# Design review: a minibinder against a DUF2249 domain-containing protein

A phenylalanine in a loop near the target's N-terminus lay where a strand and a helix of the starting binder met. The target was a DUF2249 domain-containing protein, and the binder was a 75-residue minibinder.

Target sequence: MLKIINTFEPIPLIGLLKKKGYGHWTAALGDTCYETYFFRQTKPTDDTASILAAPQAGEAGWEALLQQYQNGLQQLDVRALEMPQPMICILDALAQLPHGQALYVRHKRLPLYLLPELAQRGYAYRSREVSETEVHLLIFPN

Starting binder sequence: GNSRRLRYRMIIFFDDGEVLTGEIDVPANDKKALVKKMSKVKKKVEKKYGGNPEIVDIVLAWLVAVYANFKKELQ

The two are predicted to dock like this:
Amino acid sequence: MLKIINTFEPIPLIGLLKKKGYGHWTAALGDTCYETYFFRQTKPTDDTASILAAPQAGEAGWEALLQQYQNGLQQLDVRALEMPQPMICILDALAQLPHGQALYVRHKRLPLYLLPELAQRGYAYRSREVSETEVHLLIFPN
Amino acid sequence: GNSRRLRYRMIIFFDDGEVLTGEIDVPANDKKALVKKMSKVKKKVEKKYGGNPEIVDIVLAWLVAVYANFKKELQ
Repeated sequence: MLKIINTFEPIPLIGLLKKKGYGHWTAALGDTCYETYFFRQTKPTDDTASILAAPQAGEAGWEALLQQYQNGLQQLDVRALEMPQPMICILDALAQLPHGQALYVRHKRLPLYLLPELAQRGYAYRSREVSETEVHLLIFPN
Repeated sequence: GNSRRLRYRMIIFFDDGEVLTGEIDVPANDKKALVKKMSKVKKKVEKKYGGNPEIVDIVLAWLVAVYANFKKELQ
């Protein structure tokens, strides 16, 4: 069981741990004080560790999305940056992203820890593994 | 203005009784101090738990939440 005490609601953390098979329970102790408990469920959701072959269908629409955003696609390369700079650069770029535009990110790996925050902000994403050390991440309004 | 401090605290209780704590305490509007402390937390966790990517990912997700809150508090 994990207990995490924050001075703010940890929605991105809850989302990440749900993907890893954790259940959660949250108690609000005050306006800026939340305690969230995580426990490992006895039956994790599916064999998602092997799902990489199945999400090949998740690349459907990659070229269509690139075409859709061809005149409003911002590019960002964070492969040379050390944590926490990749997450900061991506989040800052999204905050400055003009309405109707998308963000194309070159990253060393798929930043799983970031994806719940993208969803919280109303963004969808697609990813494509280019090599063992390069993943492209297309972030766009949902 | 915004010379107040922002405090972020994480406490993780593991099944074997071990406890991991993280704390970031910085002046509001001081992004450089925040980034420096985030980097220190990441380094400490990787030094102790770098062989367990689940624990590292939990801490990284906490750092995302910290940064998101910091930016919101500037508003």

That phenylalanine was target F8. The binder's first strand ran along target M1 to F8, its first helix lay against target M83, P84, I88 and D92, and its second helix covered a largely nonpolar surface that included target L13, M87 and Y113.

All structures and binding effects here were predicted by a model, and experiments might show something different. Each variant carried substitutions in the parent, meaning the best binder up to that point.

## The second helix and the neighbouring strand

The first variant combined L63W and V64L. Binder L63 had rested on target M87, and binder V64 on target M87, Y113, L114 and E117. Put simply, the pair was predicted to make the binder stick far less tightly. No reliable placement on the target emerged. Two enlarged side chains may have overfilled this surface, though neither could be blamed alone.

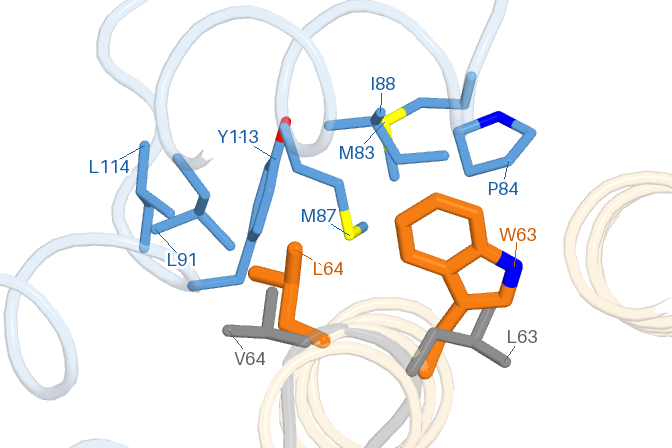
Binder L63W and V64L, overlaid on the parent's pose, with old side chains in gray, new ones in orange and target M83, P84, M87, I88, L91, Y113 and L114 in blue. The close-ups each come from a single predicted structure, whose polar contacts are dashed; the text follows the consensus of the predictions, so the two can differ.

Next came Y8F with E54D. Binder Y8 had lain against target F8, while binder E54 had touched and hydrogen-bonded to target Y22 and formed a salt bridge with target R40. Bearing these substitutions, the binder was predicted to bind more strongly, and it became the parent. The aromatic contact survived, the shorter D54 paired with target K20 instead, and binder I11 lost its packing against target I5. The new charge pairing may have helped, but its effect could not be separated from removal of the tyrosine hydroxyl.

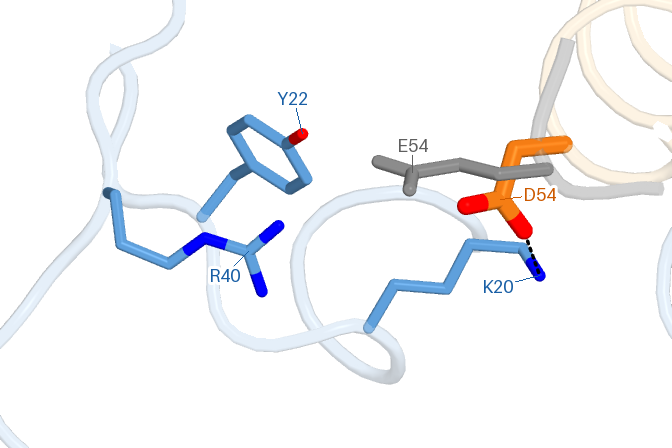
Binder E54D with target K20, Y22 and R40.

I11A and I12Y changed the middle of the strand, where binder I11 had made a backbone hydrogen bond with target I5 and binder I12 had leaned on target I4. When they were introduced into the parent, predicted binding declined. A11 bonded to the backbone of target K3 instead, and Y12 touched target L2 and hydrogen-bonded to target Y22. Binder F13 lost its backbone bond to target K3, and binder F14 left target L2, suggesting that the strand had slipped out of register.

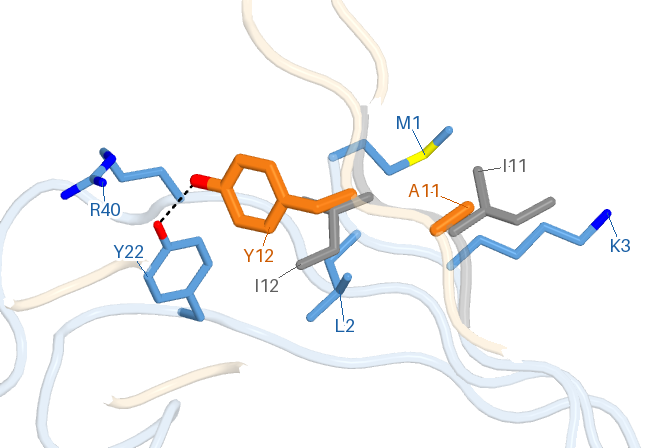
Binder I11A and I12Y, with the parent overlaid on the new pose, beside target M1, L2, K3, Y22 and R40.

L63V shortened the leucine that sat against target M87. In this binder, the substitution reduced predicted binding. V63 only grazed target M83 and M87, although binder M38 and Y67 gained contact with that same M87. Valine's shorter reach and poorer fit to helical geometry were both plausible causes.

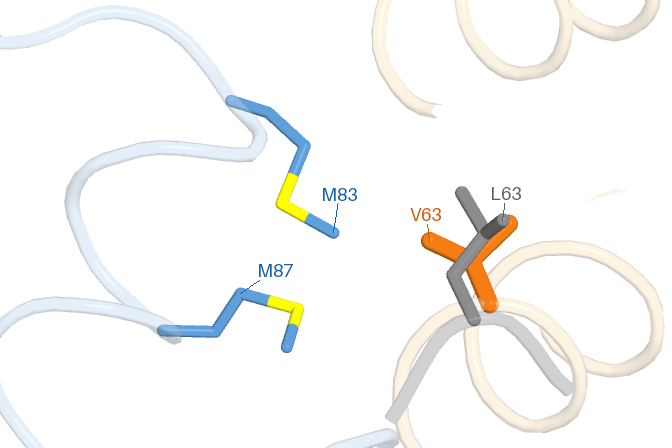
Binder L63V with target M83 and M87.

I11E put a charge on the strand residue whose backbone had paired with target I5. The way I saw it, this was a non-event for predicted binding, and the parent was kept. E11 made only glancing contact with target K3, I4 and I5. The contacts did not explain why the looser pairing cost so little.

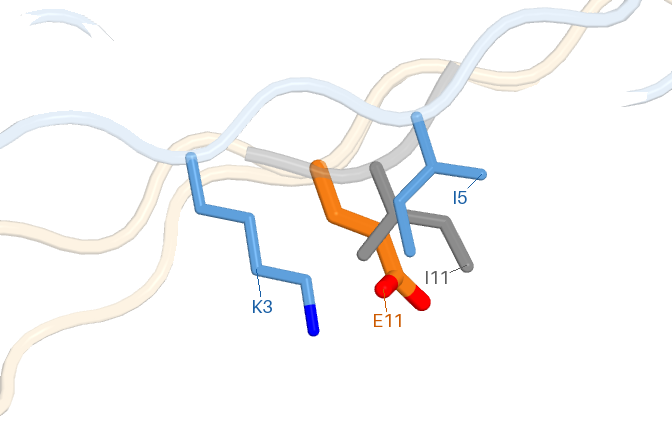
Binder I11E with target K3 and I5.

F13L was paired with D54P. Binder F13 had bonded to the backbone of target K3 and covered target K3 and I5, while binder D54 had held the salt bridge to target K20. Put simply, the modelled binder stuck far less tightly. It could not be placed with confidence. Proline removed a charge and may have disturbed the helix, and leucine offered less surface than the ring, so either could have contributed.

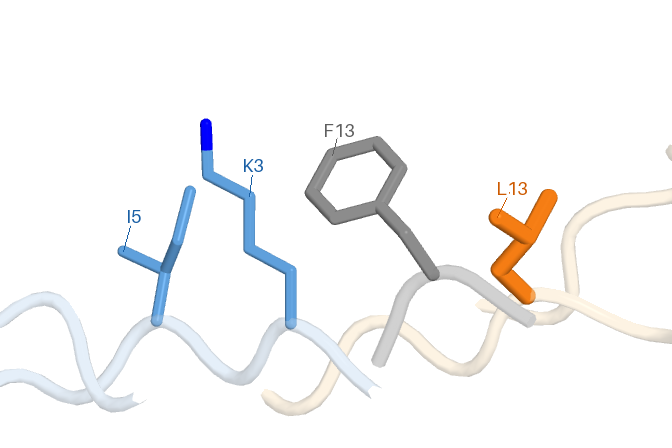
Binder F13L, overlaid on the parent's pose, with target K3 and I5.

L63F placed an aromatic ring where leucine had met target M87. Bearing this substitution, the binder was predicted to bind with about the same strength, so the parent stayed. F63 brushed target M83, P84 and M87. Binder M38 and Y67 gained contact with target M87 while binder V35 and M38 lost target I88, changes that may have cancelled out.

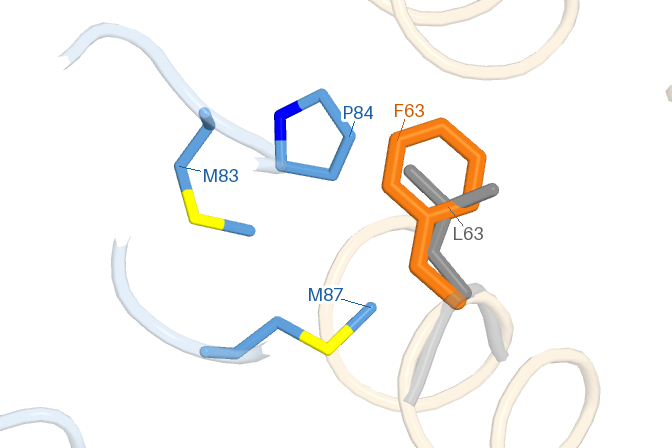
Binder L63F with target M83, P84 and M87.

## Around the target's phenylalanine loop

F8V and R9K altered the start of the strand. Binder F8 had lain against target F8, and binder R9 had paired backbone to backbone with target T7. When both entered the parent, computed binding declined. V8 still reached target F8, but K9 only skimmed target I5, N6 and T7, and binder A61 lost contact with target Y113. This end of the strand probably loosened, through either substitution or both.

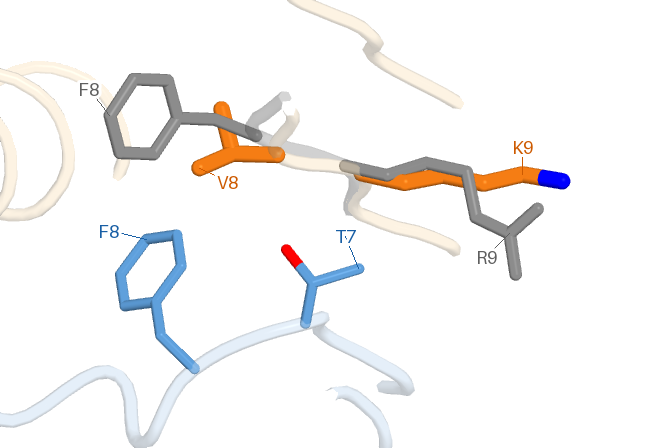
Binder F8V and R9K with target T7 and F8.

M10Q was then combined with L63F. Binder M10 had scarcely reached target I4, N6 and I5, and binder L63 had rested on target M87. In this binder, the pair boosted predicted binding, and both substitutions were carried forward. Q10 lay against target I4 and hydrogen-bonded to target N6. The contacts around F63 shifted as they had with L63F alone, and binder A61 traded target L16 for P12. Since L63F alone had been neutral in the same parent, the gain probably came from glutamine, whose amide suited the polar asparagine opposite.

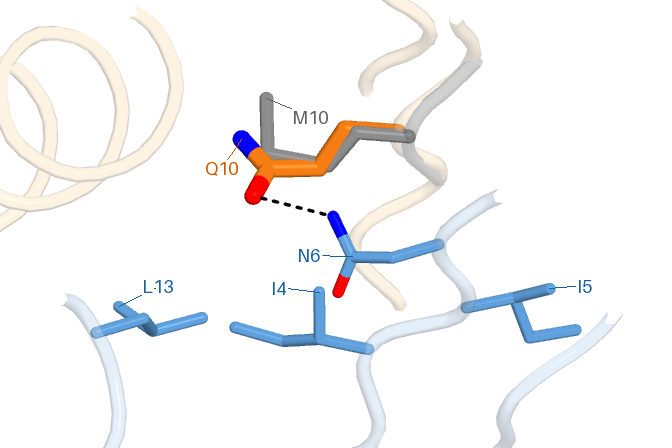
Binder M10Q with target I4, I5, N6 and L13.

W62H and F63Y changed adjacent rings on the second helix. Binder W62 had pressed against target F8, and binder F63 had lightly touched target M83, P84 and M87. As I read the prediction, this was a large loss for binding. The model found no dependable bound arrangement. Histidine may have covered target F8 too poorly, or the tyrosine hydroxyl may have been unwelcome among nonpolar neighbours.

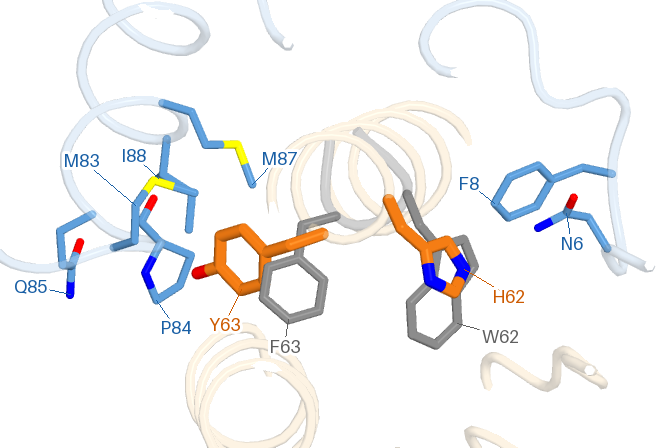
Binder W62H and F63Y, overlaid on the parent's pose, with target N6, F8, M83, P84, Q85, M87 and I88.

## The target's N-terminus and methionine patch

I12K and M38V involved separate parts of the interface. Binder I12 had contacted target I4, and binder M38, on the first helix, had contacted target P84 and M87. Put simply, the binder was expected to stick far less tightly with these substitutions. Its position on the target became uncertain. A charge beside target I4 and a shorter reach toward target M87 were both possible causes.

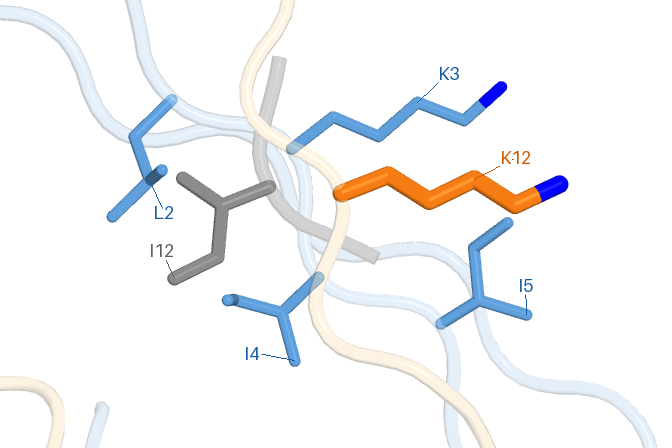
Binder I12K with target L2, K3, I4 and I5.

D15E and N52D both fell in loops. Binder D15 had hydrogen-bonded to the backbone of target M1, whereas binder N52 had no lasting partner on the target. Bearing both, the binder had essentially unchanged predicted strength, and neither was kept. E15 preserved the bond and added packing against target M1, while D52 still made no consistent contact. The longer acid apparently did much the same job.

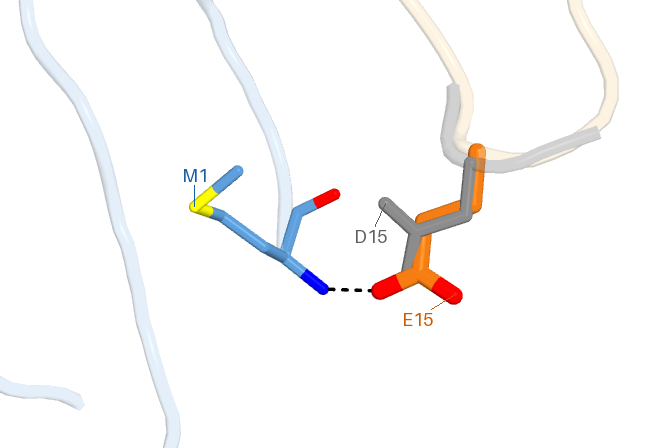
Binder D15E with target M1.

K42W replaced a first-helix lysine that had lain against target M83. When it was introduced, predicted binding improved, and the variant became the parent. W42 also covered target M83, and its broad ring probably suited methionine better than a flexible, charged chain had. Elsewhere, binder D54 gained a hydrogen bond to target Y22, and binder D57 and I58 settled against target K20 and I4, respectively. Binder M38, D54 and A61 lost packing against target M87, K20 and P12, respectively, so the benefit may have involved a wider adjustment.

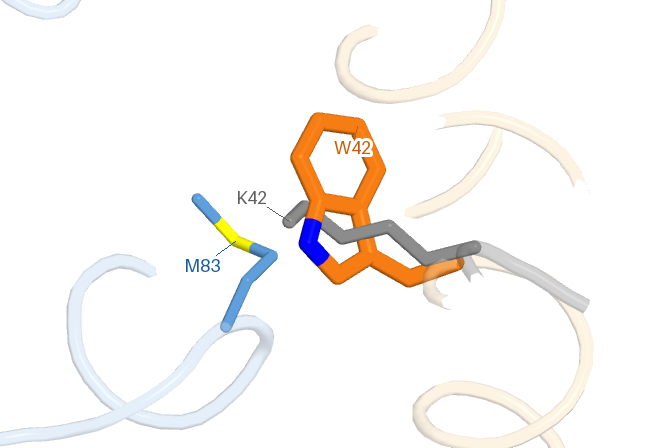
Binder K42W with target M83.

## The strand pairing and the flanking helices

Q10S came with A61E. Binder Q10 had touched target I4 and bonded to target N6, while binder A61 had only grazed target L13, L16 and Y113. In this binder, the pair reduced modelled binding. S10 kept the hydrogen bond but lost target I4, and E61 pressed against target P12, L13 and L16. The lost packing, an acid in nonpolar surroundings, or both could have been responsible.

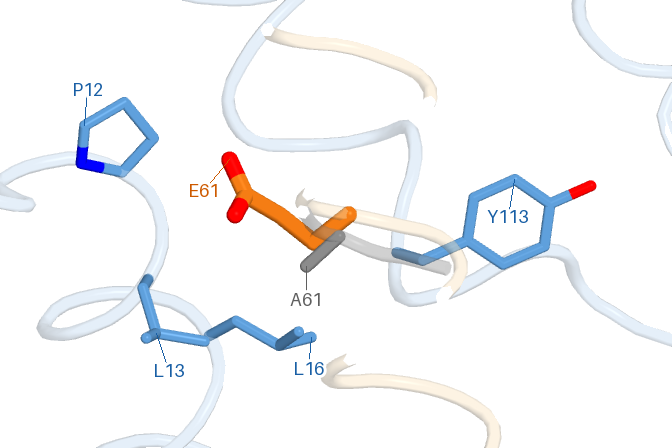
Binder A61E with target P12, L13, L16 and Y113.

Q10Y and I12A changed strand residues that had both rested on target I4, with Q10 also bonding to target N6. The way I saw it, the pair was a loss for predicted binding. The binder shifted, bringing Y10 onto target T36 and A12 onto target F38. Its backbone bonds to target I5 and T7 disappeared, as did the contact between binder F8 and target F8, while binder R7 paired with target T32 and Y34. The reshaped strand face apparently no longer matched its original site.

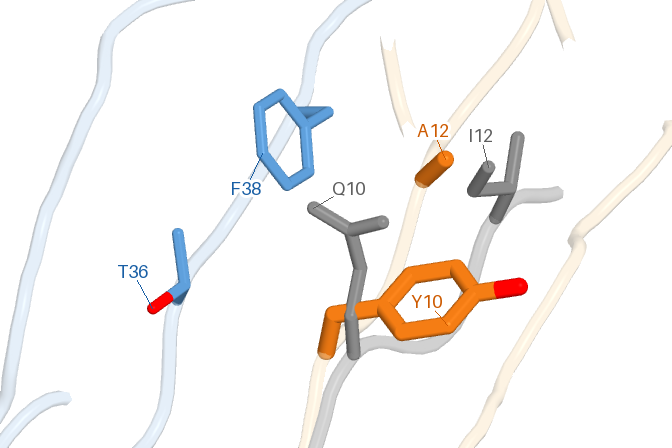
Binder Q10Y and I12A, with the parent overlaid on the new pose, beside target T36 and F38.

F13Y was tried with L60G. Binder F13 had covered target K3 and I5 and bonded to the K3 backbone, and binder L60 had touched target M83 and Y113. Put simply, the binder was predicted to stick much as before, and the parent was retained. Y13 preserved the phenylalanine's contacts, G60 hardly reached target M83, M87 and Y113, and binder I11 regained packing against target I5. The leucine may have been dispensable, or gains along the strand may have masked its loss.

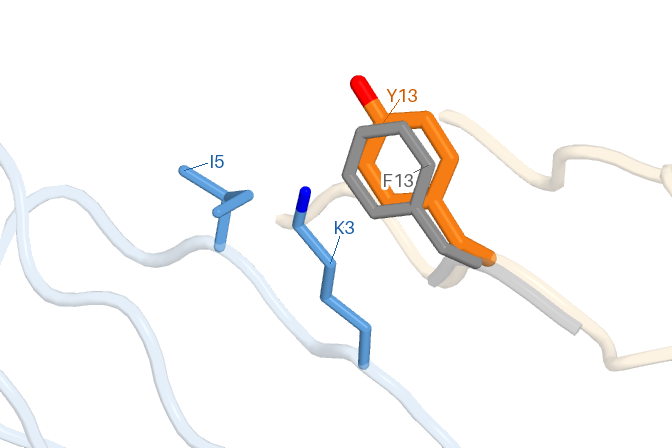
Binder F13Y with target K3 and I5.

F13Y also appeared with V35I. The parent's F13 had lain over target K3 and I5, and its V35 against target P84. Bearing this pair, the binder showed about the same computed strength, and neither substitution was adopted. Y13 again kept the existing contacts, and I35 reached target I88 as well as P84. The added hydroxyl and methyl groups seemed to be tolerated without clear benefit.

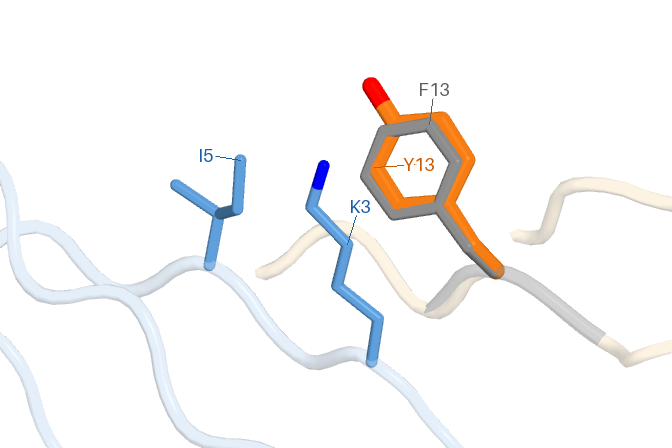
Binder F13Y beside target K3 and I5.

V35T was combined with I55F. Binder V35 had rested on target P84, and binder I55 had only brushed target L2. When these were introduced into the parent, predicted binding declined. T35 touched target I88 instead, and F55 found no stable partner on the target. A hydroxyl in a nonpolar patch or a poorly accommodated ring might have accounted for the decline.

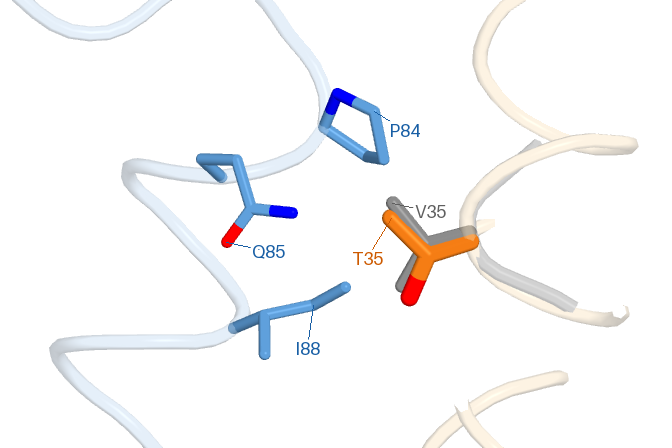
Binder V35T with target P84, Q85 and I88.

## The interface as a whole

The best design was the K42W variant, which also carried Y8F, M10Q, E54D and L63F. It was predicted to bind far better than the starting binder, and its interface was modelled with confidence.

Final binder sequence: GNSRRLRFRQIIFFDDGEVLTGEIDVPANDKKALVKKMSKVWKKVEKKYGGNPDIVDIVLAWFVAVYANFKKELQ

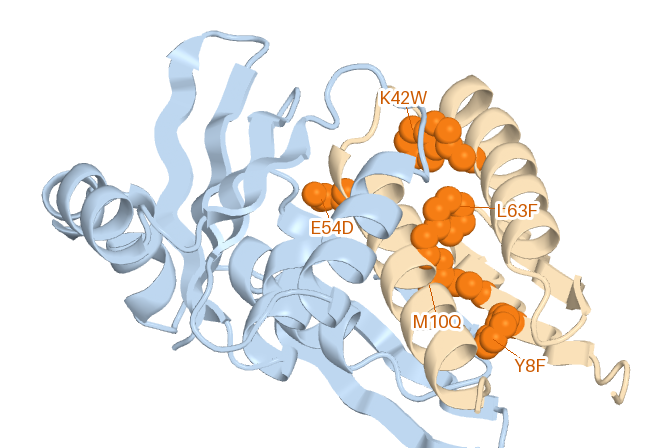
The whole final complex, with the target in pale blue, the binder in pale orange and side chains that differ from the start as orange spheres.

The predictions favored a binder strand held in register, with positions 9, 11 and 13 paired to the backbone of target T7, I5 and K3. The preferred strand had glutamine at 10 to reach target I4 and N6, isoleucine at 12 against target I4, and an aromatic ring at 13. Either acid served at binder position 15. Binder F8, W62, A65 and V66 gave target F8 a nonpolar surround.

On the helices, the predictions favored tryptophan at binder position 42 against target M83, and leucine or phenylalanine over valine at 63, beside target M87. The best design kept nonpolar side chains at 35, 38, 58 and 64. Around them, binder D54 and D57 paired with target K20, and binder K31 and Y67 with target D92, although of these four binder positions only 54 was varied.

The predictions disfavored strand changes that disturbed the backbone pairing. The largest predicted losses came from L63W with V64L, F13L with D54P, W62H with F63Y, and I12K with M38V. Because these came in pairs, they only suggested what to avoid: excess bulk near target M87, proline in the second helix, and charged or polar groups where the target offered nonpolar packing.